The starting design was an antibody Fv set against a helix-turn-helix transcriptional regulator from Streptomyces, possibly a single domain of that protein. Nothing was tested in the laboratory: every structure and every effect on binding described here was computed.

Target sequence: MEPRRNHDPASVRRKRIEAGLKQKELAFRVGISTPHMSSIEHGRVSPSPPVLLRLAAALGCEVPDLMPPHEAVSA

Starting design: VH: QVELVQSGAEVKKPGESLKISCKGSGYGFVFNQAGWVRQAPGKGLEWMGEIYTDDDDTEYSPSFQGQVTISADKSISTAYLQWSSLKASDTAMYYCARESDGIPGFAYWGQGTLVTVSS VL: DIALTQPASVSGSPGQSITISCTGTSSDVGWLKYLSWYQQHPGKAPKLMIYEATKRASGVSNRFSGSKSGNTASLTISGLQAEDEADYYCSSKGSSPYITVFGGGTKLTVL

The predicted pose of the binder on its target:
């Protein structure tokens, strides 16, 4: 029953940990609430395109790095 | 709707310990954050700290660091505020509060717990 | 990191518009991303009115609006009514150590 996502929750979490950031720190840099960051990392919600872009910038990566890897053309 | 229900009013003496609670519930509610806000009689709002339960991260206001303990039990969606030794100056209303997903700001507030500390 | 200054009180007559200011200690407008306004009636919990400096929370009357200019956020209440008499607080977040700060509050009196 989960909606289709425009992101890969596990990739977002991995990139955050690799950057040495707590959820509250990444949320602050991106301009979202910490509950929202938690929901993104658990796949409960999809980030909007602007949020996804800010996530990539804050994490020092590109948007495709945070998107589902399979069938990347469809993402 | 998201609802935050706090434990009842307390009347205590200086030196006593106290633990008050805030239980969250509601359709689609996920317990991943709780903040505590103090309001002394006739005074303004003071943020005491917050707990983020995904990474067991607790942040305290410098004014309250070492003065209280904030904790949570995710299994019952409950946050706690605790004193090991109350002072008369701890007399205040204590609110729990939570941000919604997607909105930075405390969208949800408990009803408050009045703590009175007097000899 | 950031301190928020509000006037202690403001007053107005029914039907008028009033504005409550919230001034930060930094000219960096980044703190306005987290700027919120709360209304508190006596004996009640605060209610979120405005978030991100200008966005109205769900269920809040369009008589309430938020604005920003420089390092100042403003809450404007148009068509002032008796029930608007309350305390109003602004709030924001610091960048490190990621704390939340409230302004000192403004008591609105409707004469």

Numbering runs sequentially along each chain, not by an antibody scheme. Binder residues are labelled heavy-chain or light-chain, and all other numbered residues belong to the target.

The heavy chain supplied most of the polar contacts. In CDR-H2, heavy-chain Asp54 hydrogen-bonded to the target's Gln23, Ser38 and His42, while heavy-chain Asp57 and Glu59 formed salt bridges with Lys24, the aspartate also pairing with Lys22. CDR-H1 and CDR-H3 gathered around the target's Pro35, and heavy-chain Asp101 hydrogen-bonded to Ser39. Light-chain Tyr34, Lys93, Ser95 and Tyr98 lay against the target's Phe28.

Round 1 combined heavy-chain D54E and D101T, and the pair scored below the starting design. The longer glutamate kept the hydrogen bonds to Gln23, Ser38 and His42. The threonine touched His36 but gave up the aspartate's contact with Pro35 and its bond to Ser39. That loss was a plausible cause, although neither change was tried alone.

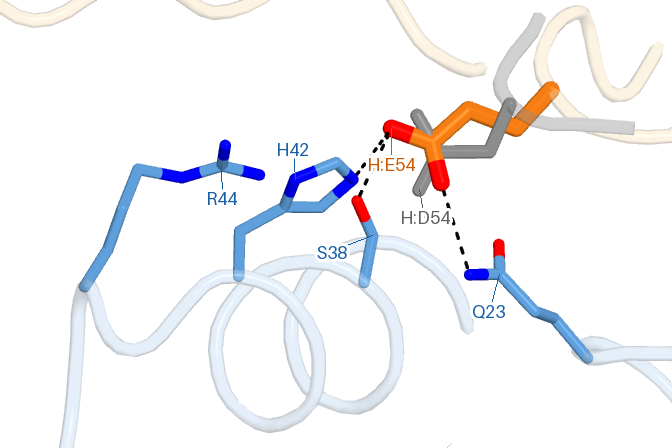
Heavy-chain D54E, with the old side chain in gray, the new one in orange, and target Gln23, Ser38, His42 and Arg44 in blue. The close-ups each come from a single predicted structure, whose polar contacts are dashed; the text goes by what most predictions agree on, which may be fewer bonds.

In round 2, heavy-chain D54L was disfavored by the calculation. Leucine rested against His42, but its hydrocarbon side chain could not replace the aspartate's hydrogen bonds to that histidine, Gln23 and Ser38. Nonpolar contact seemed a poor exchange in so polar a site.

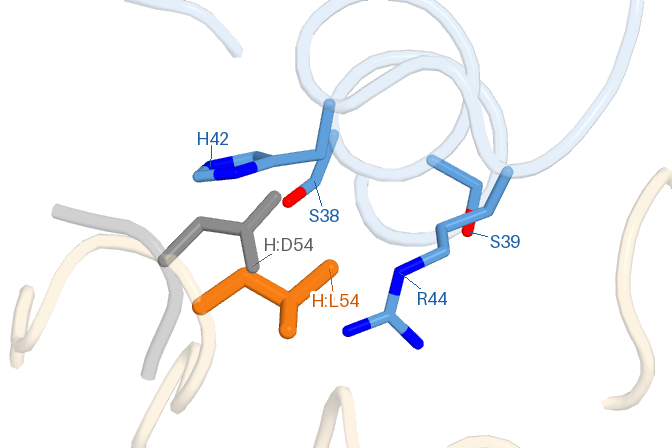
Heavy-chain D54L near target Ser38, Ser39, His42 and Arg44, with the old binder overlaid on the new pose.

Heavy-chain E59N and S100N, made together in round 3, ranked lower than the starting design. The shorter, neutral heavy-chain Asn59 hardly reached Lys24, so its salt bridge was gone, and heavy-chain Asp55 lost a hydrogen bond to the Gln23 backbone. Heavy-chain residue 100 kept its backbone bond to Ser33.

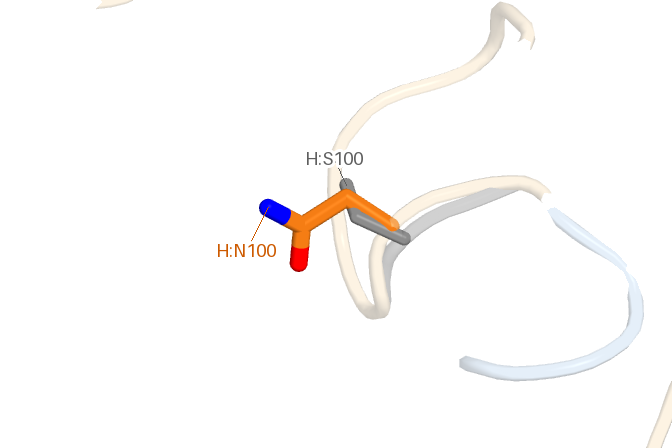
Heavy-chain S100N, with no target residue near enough to be drawn.

Round 4 introduced heavy-chain D101W, which was expected to be a much weaker binder. Tryptophan lay against Pro35 and Val45, and its backbone bonded to Ser33, but the hydrogen bond to Ser39 disappeared. The site probably suited a compact acidic group better than a bulky ring.

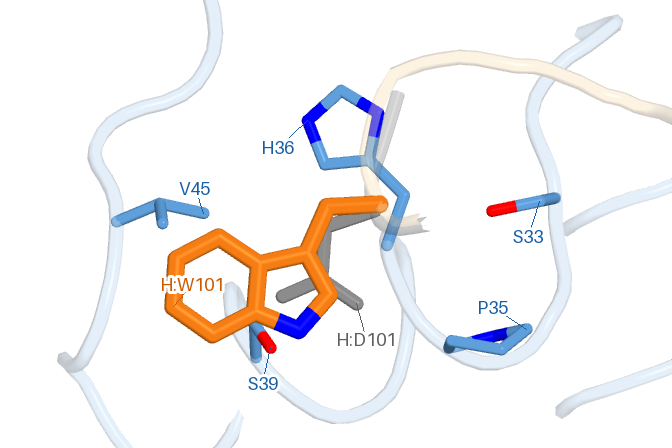
Heavy-chain D101W among target Ser33, Pro35, His36, Ser39 and Val45.

With light-chain Y98N, round 5 scored below the starting design. The tyrosine had rested on Glu25 and Phe28, whereas asparagine only grazed them and Lys24. A small amide apparently could not cover the surface that the aromatic ring had covered.

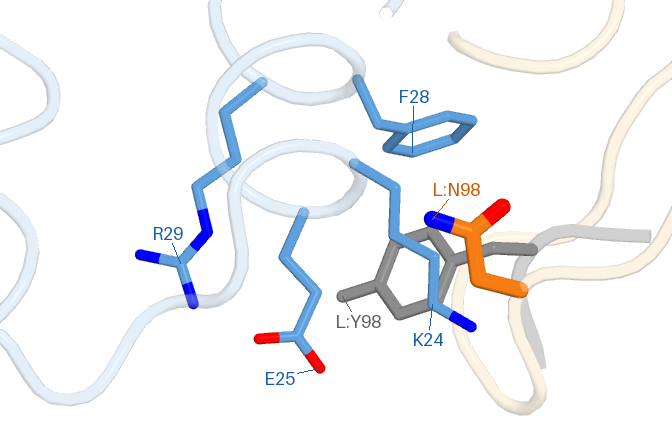
Light-chain Y98N beside target Lys24, Glu25, Phe28 and Arg29.

Round 6 made heavy-chain S100N alone; it ranked about level with the starting design and was not kept. The bond to Ser33 came from the binder's backbone, which serine and asparagine supplied alike. This result pointed to E59N, and its lost salt bridge, as the likely liability in round 3.

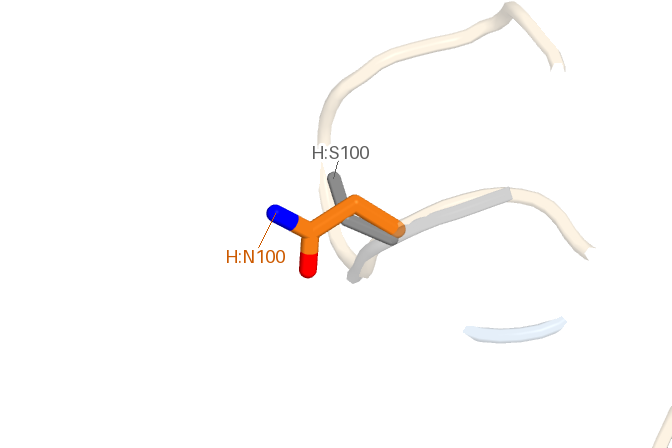
The heavy-chain S100N change, without any target residue in drawing range.

The calculation disfavored light-chain K93I in round 7. Isoleucine retained the contact with Phe28 and added one with Lys24, but the heavy-chain contacts shifted. Heavy-chain Glu50 replaced heavy-chain Asp57 as a partner of Lys24, heavy-chain Asp55 lost its bond to Gln23, and heavy-chain Asp54 came near the like-charged Glu41. The cost may have lain in these indirect effects.

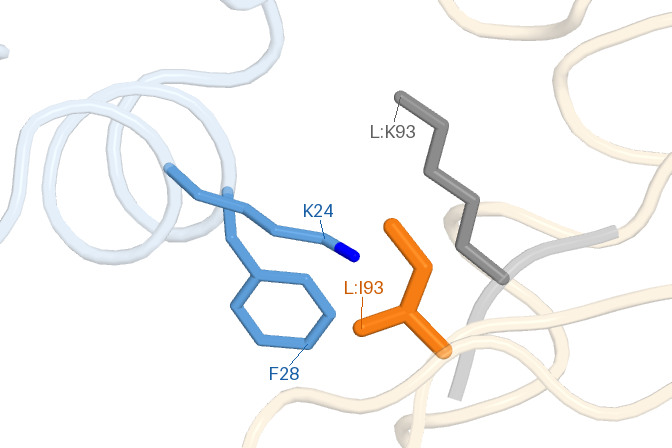
Light-chain K93I next to target Lys24 and Phe28.

Round 8 paired heavy-chain D101E with P104T and ranked higher, becoming the current lead. Glutamate preserved the charge, the Pro35 contact and the Ser39 bond, and added a backbone hydrogen bond to His36. Threonine settled against Ile32 and Ser33, where proline had only brushed Ser33. Light-chain Tyr34 lost its bond to the Ala27 backbone. Either change could have supplied the gain, and both were carried forward.

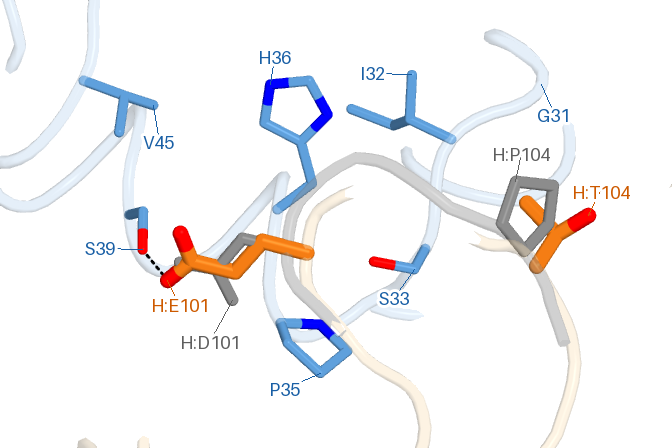
Heavy-chain D101E and P104T with target residues including Ile32, Ser33, Pro35, His36 and Ser39.

Light-chain K93L, in round 9, scored below the current lead. Leucine still touched Phe28, but heavy-chain Asp57 and Glu59 lost their salt bridges to Lys24, while heavy-chain Asp55 gained one to Arg16. Both aliphatic replacements had thus disturbed the pairing around Lys24, suggesting that the light-chain lysine helped to maintain it indirectly.

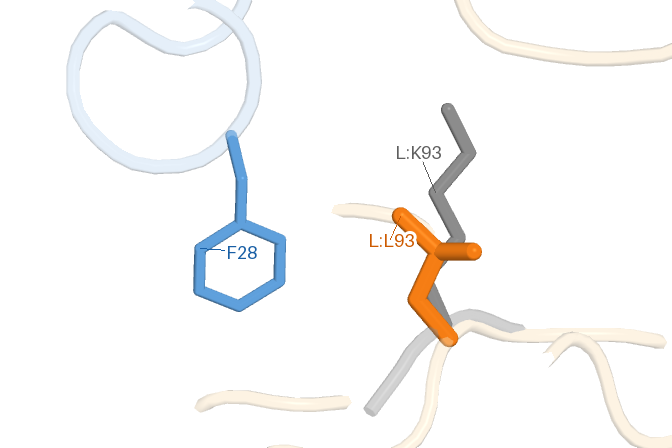
Light-chain K93L beside target Phe28.

In round 10, light-chain G94A and Y98R together ranked far lower than the current lead. Alanine, like glycine, scarcely met Phe28. Arginine kept the tyrosine's contacts with Lys24 and Phe28 but not with Glu25, and light-chain Tyr34 lost its bond to the Gly31 backbone. Trading a ring for a positive charge beside Lys24 may have been costly, though the added methyl group could also have strained the loop.

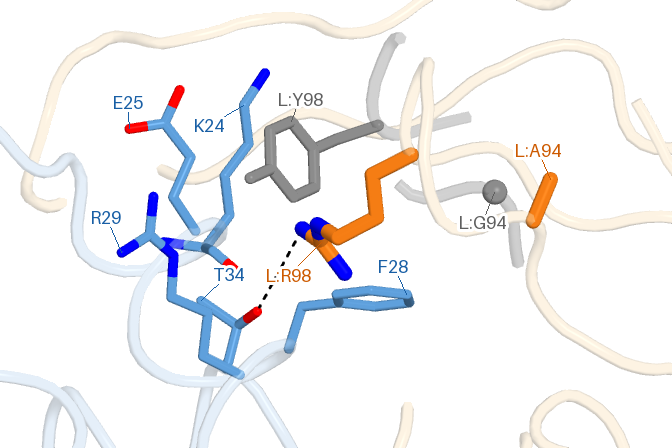
Light-chain Y98R and G94A with target Lys24, Glu25, Phe28, Arg29 and Thr34.

Round 11 joined heavy-chain Y52D to light-chain S95L and scored about the same as the current lead, which stayed in place. Aspartate kept the tyrosine's contact with Thr34 but not with Lys24, and leucine lost the serine's contact with Phe28. Heavy-chain Asp55 gained a salt bridge to Arg16, while light-chain Tyr34 lost its bond to Gly31. Gains and losses may have cancelled.

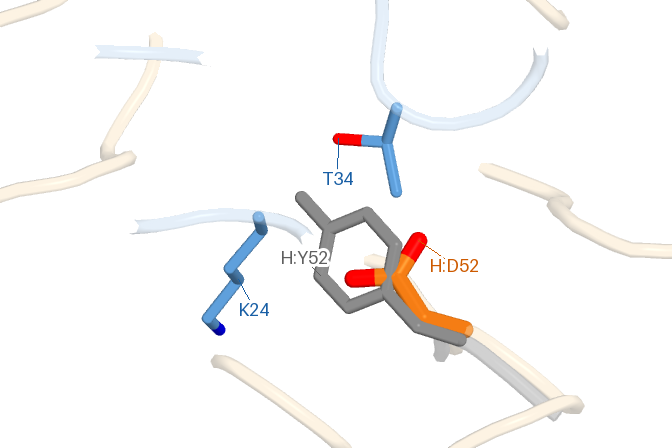
Heavy-chain Y52D near target Lys24 and Thr34.

Heavy-chain S100E and E101Q were expected to give a weaker binder in round 12. Heavy-chain residue 100 again kept its backbone bond to Ser33. The glutamine still bonded to His36 and Ser39 but no longer rested on Pro35, and the bond from light-chain Tyr34 to Gly31 was lost. Moving the negative charge along the loop may have mattered, although the two changes were not separated.

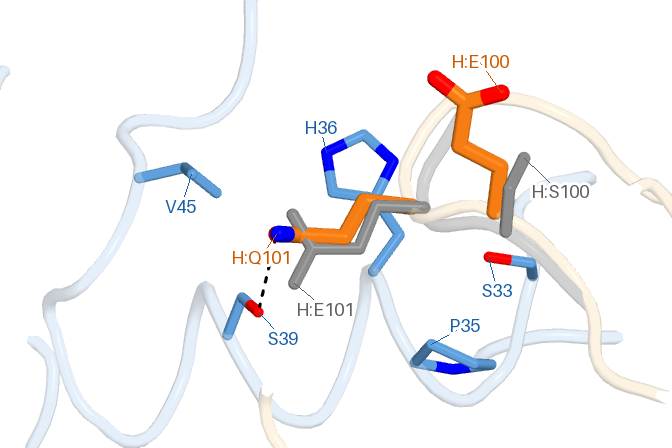
Heavy-chain E101Q and S100E with target Ser33, Pro35, His36, Ser39 and Val45.

In round 13, heavy-chain Y52G was favored by the calculation and joined the current lead. Glycine gave up the tyrosine's contacts with Lys24 and Thr34. However, heavy-chain Asp55 exchanged its bond to the Gln23 backbone for salt bridges with Arg13 and Arg16, and heavy-chain Asn32 gained a bond to the Pro35 backbone. Removing the side chain probably let CDR-H2 settle toward the arginines; with aspartate at this position in round 11, only Arg16 had been reached.

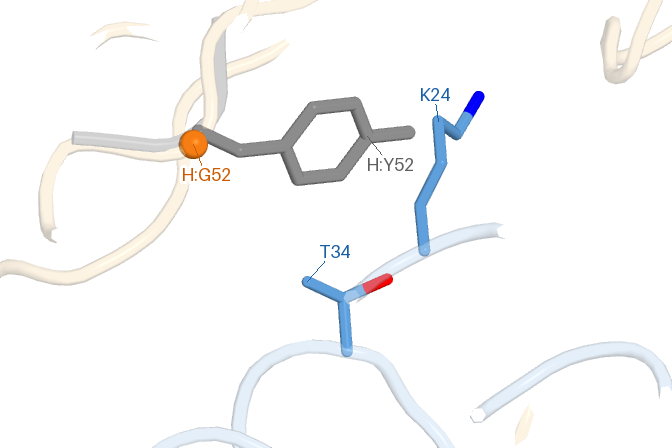
Heavy-chain Y52G near target Lys24 and Thr34.

Light-chain A57P scored above the current lead in round 14 and was carried forward. Neither alanine nor proline at this CDR-L2 position made lasting contact with the target. Elsewhere, the backbone bond of heavy-chain Glu101 moved from His36 to Ser33. Proline may have stiffened its loop, but the contacts did not explain the gain.

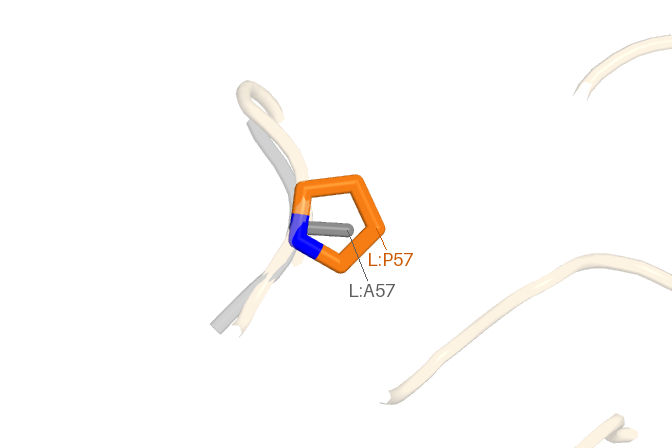
Light-chain A57P, with no target residue close enough to appear.

Round 15 brought heavy-chain D54N, which ranked far lower than the current lead. Asparagine still bonded to Gln23 and Ser38, but it touched His42 without hydrogen-bonding to it. Because the two side chains are nearly identical in shape, the result pointed to the charge and the His42 bond, both of which leucine had also removed in round 2.

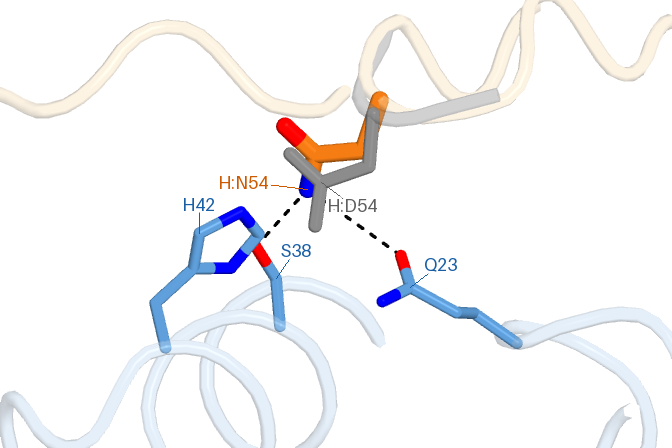
Heavy-chain D54N among target Gln23, Ser38 and His42.

Heavy-chain N32L and D55W, combined in round 16, were disfavored relative to the current lead. Leucine stayed against Pro35 and Ser38 but could not hydrogen-bond to the serine. Tryptophan lay along Arg13, Ile17 and Gln23 at the expense of the salt bridges to Arg13 and Arg16. Each change replaced polar pairing with simple contact, and either could have been responsible.

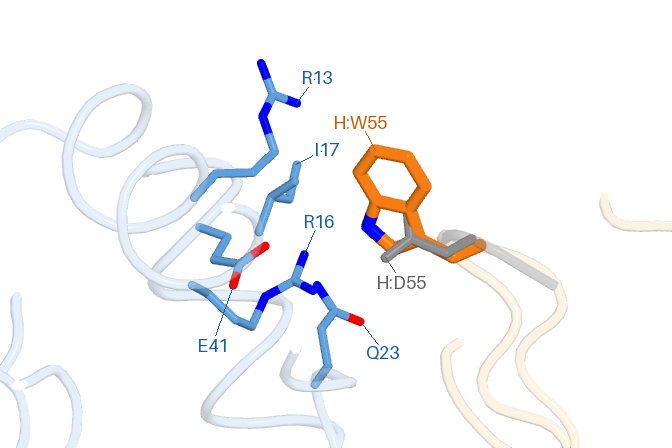
Heavy-chain D55W with target Arg13, Arg16, Ile17, Gln23 and Glu41.

The best design overall came from round 14 and carried heavy-chain Y52G, D101E and P104T with light-chain A57P. It ranked far higher than the starting design, and its interface was predicted with confidence.

Final design: VH: QVELVQSGAEVKKPGESLKISCKGSGYGFVFNQAGWVRQAPGKGLEWMGEIGTDDDDTEYSPSFQGQVTISADKSISTAYLQWSSLKASDTAMYYCARESEGITGFAYWGQGTLVTVSS VL: DIALTQPASVSGSPGQSITISCTGTSSDVGWLKYLSWYQQHPGKAPKLMIYEATKRPSGVSNRFSGSKSGNTASLTISGLQAEDEADYYCSSKGSSPYITVFGGGTKLTVL

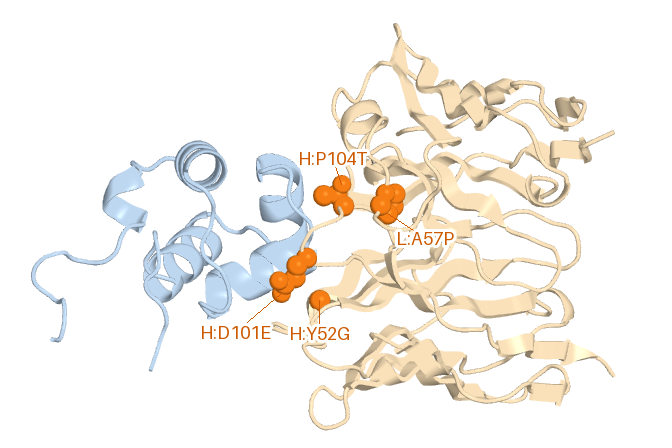
The whole final complex, with the target in pale blue, the binder in pale orange, and side chains that differ from the start as orange spheres.

Taken together, the predictions favored an acidic CDR-H2 facing the target's basic and polar residues. Heavy-chain position 54 called for a carboxylate bonded to Gln23, Ser38 and His42. In the final model, heavy-chain Asp55 paired with Arg13 and Arg16, heavy-chain Glu50 with Lys24, and heavy-chain Glu59 with Lys22. Glycine was preferred to tyrosine at heavy-chain position 52, apparently because it let the loop reach the arginines.

Around the target's Pro35, the favored arrangement had heavy-chain Asn32 bonded to Ser38, heavy-chain Glu101 bonded to Ser39, and heavy-chain Thr104 against Ile32 and Ser33. Around Phe28, it retained the aromatic ring of light-chain Tyr98 and the long, charged light-chain Lys93, while light-chain Pro57 helped from outside the interface. The predictions argued against neutralizing the interfacial acids, replacing polar partners with large hydrophobic groups, putting an aliphatic residue at light-chain position 93, or giving up the ring at light-chain position 98.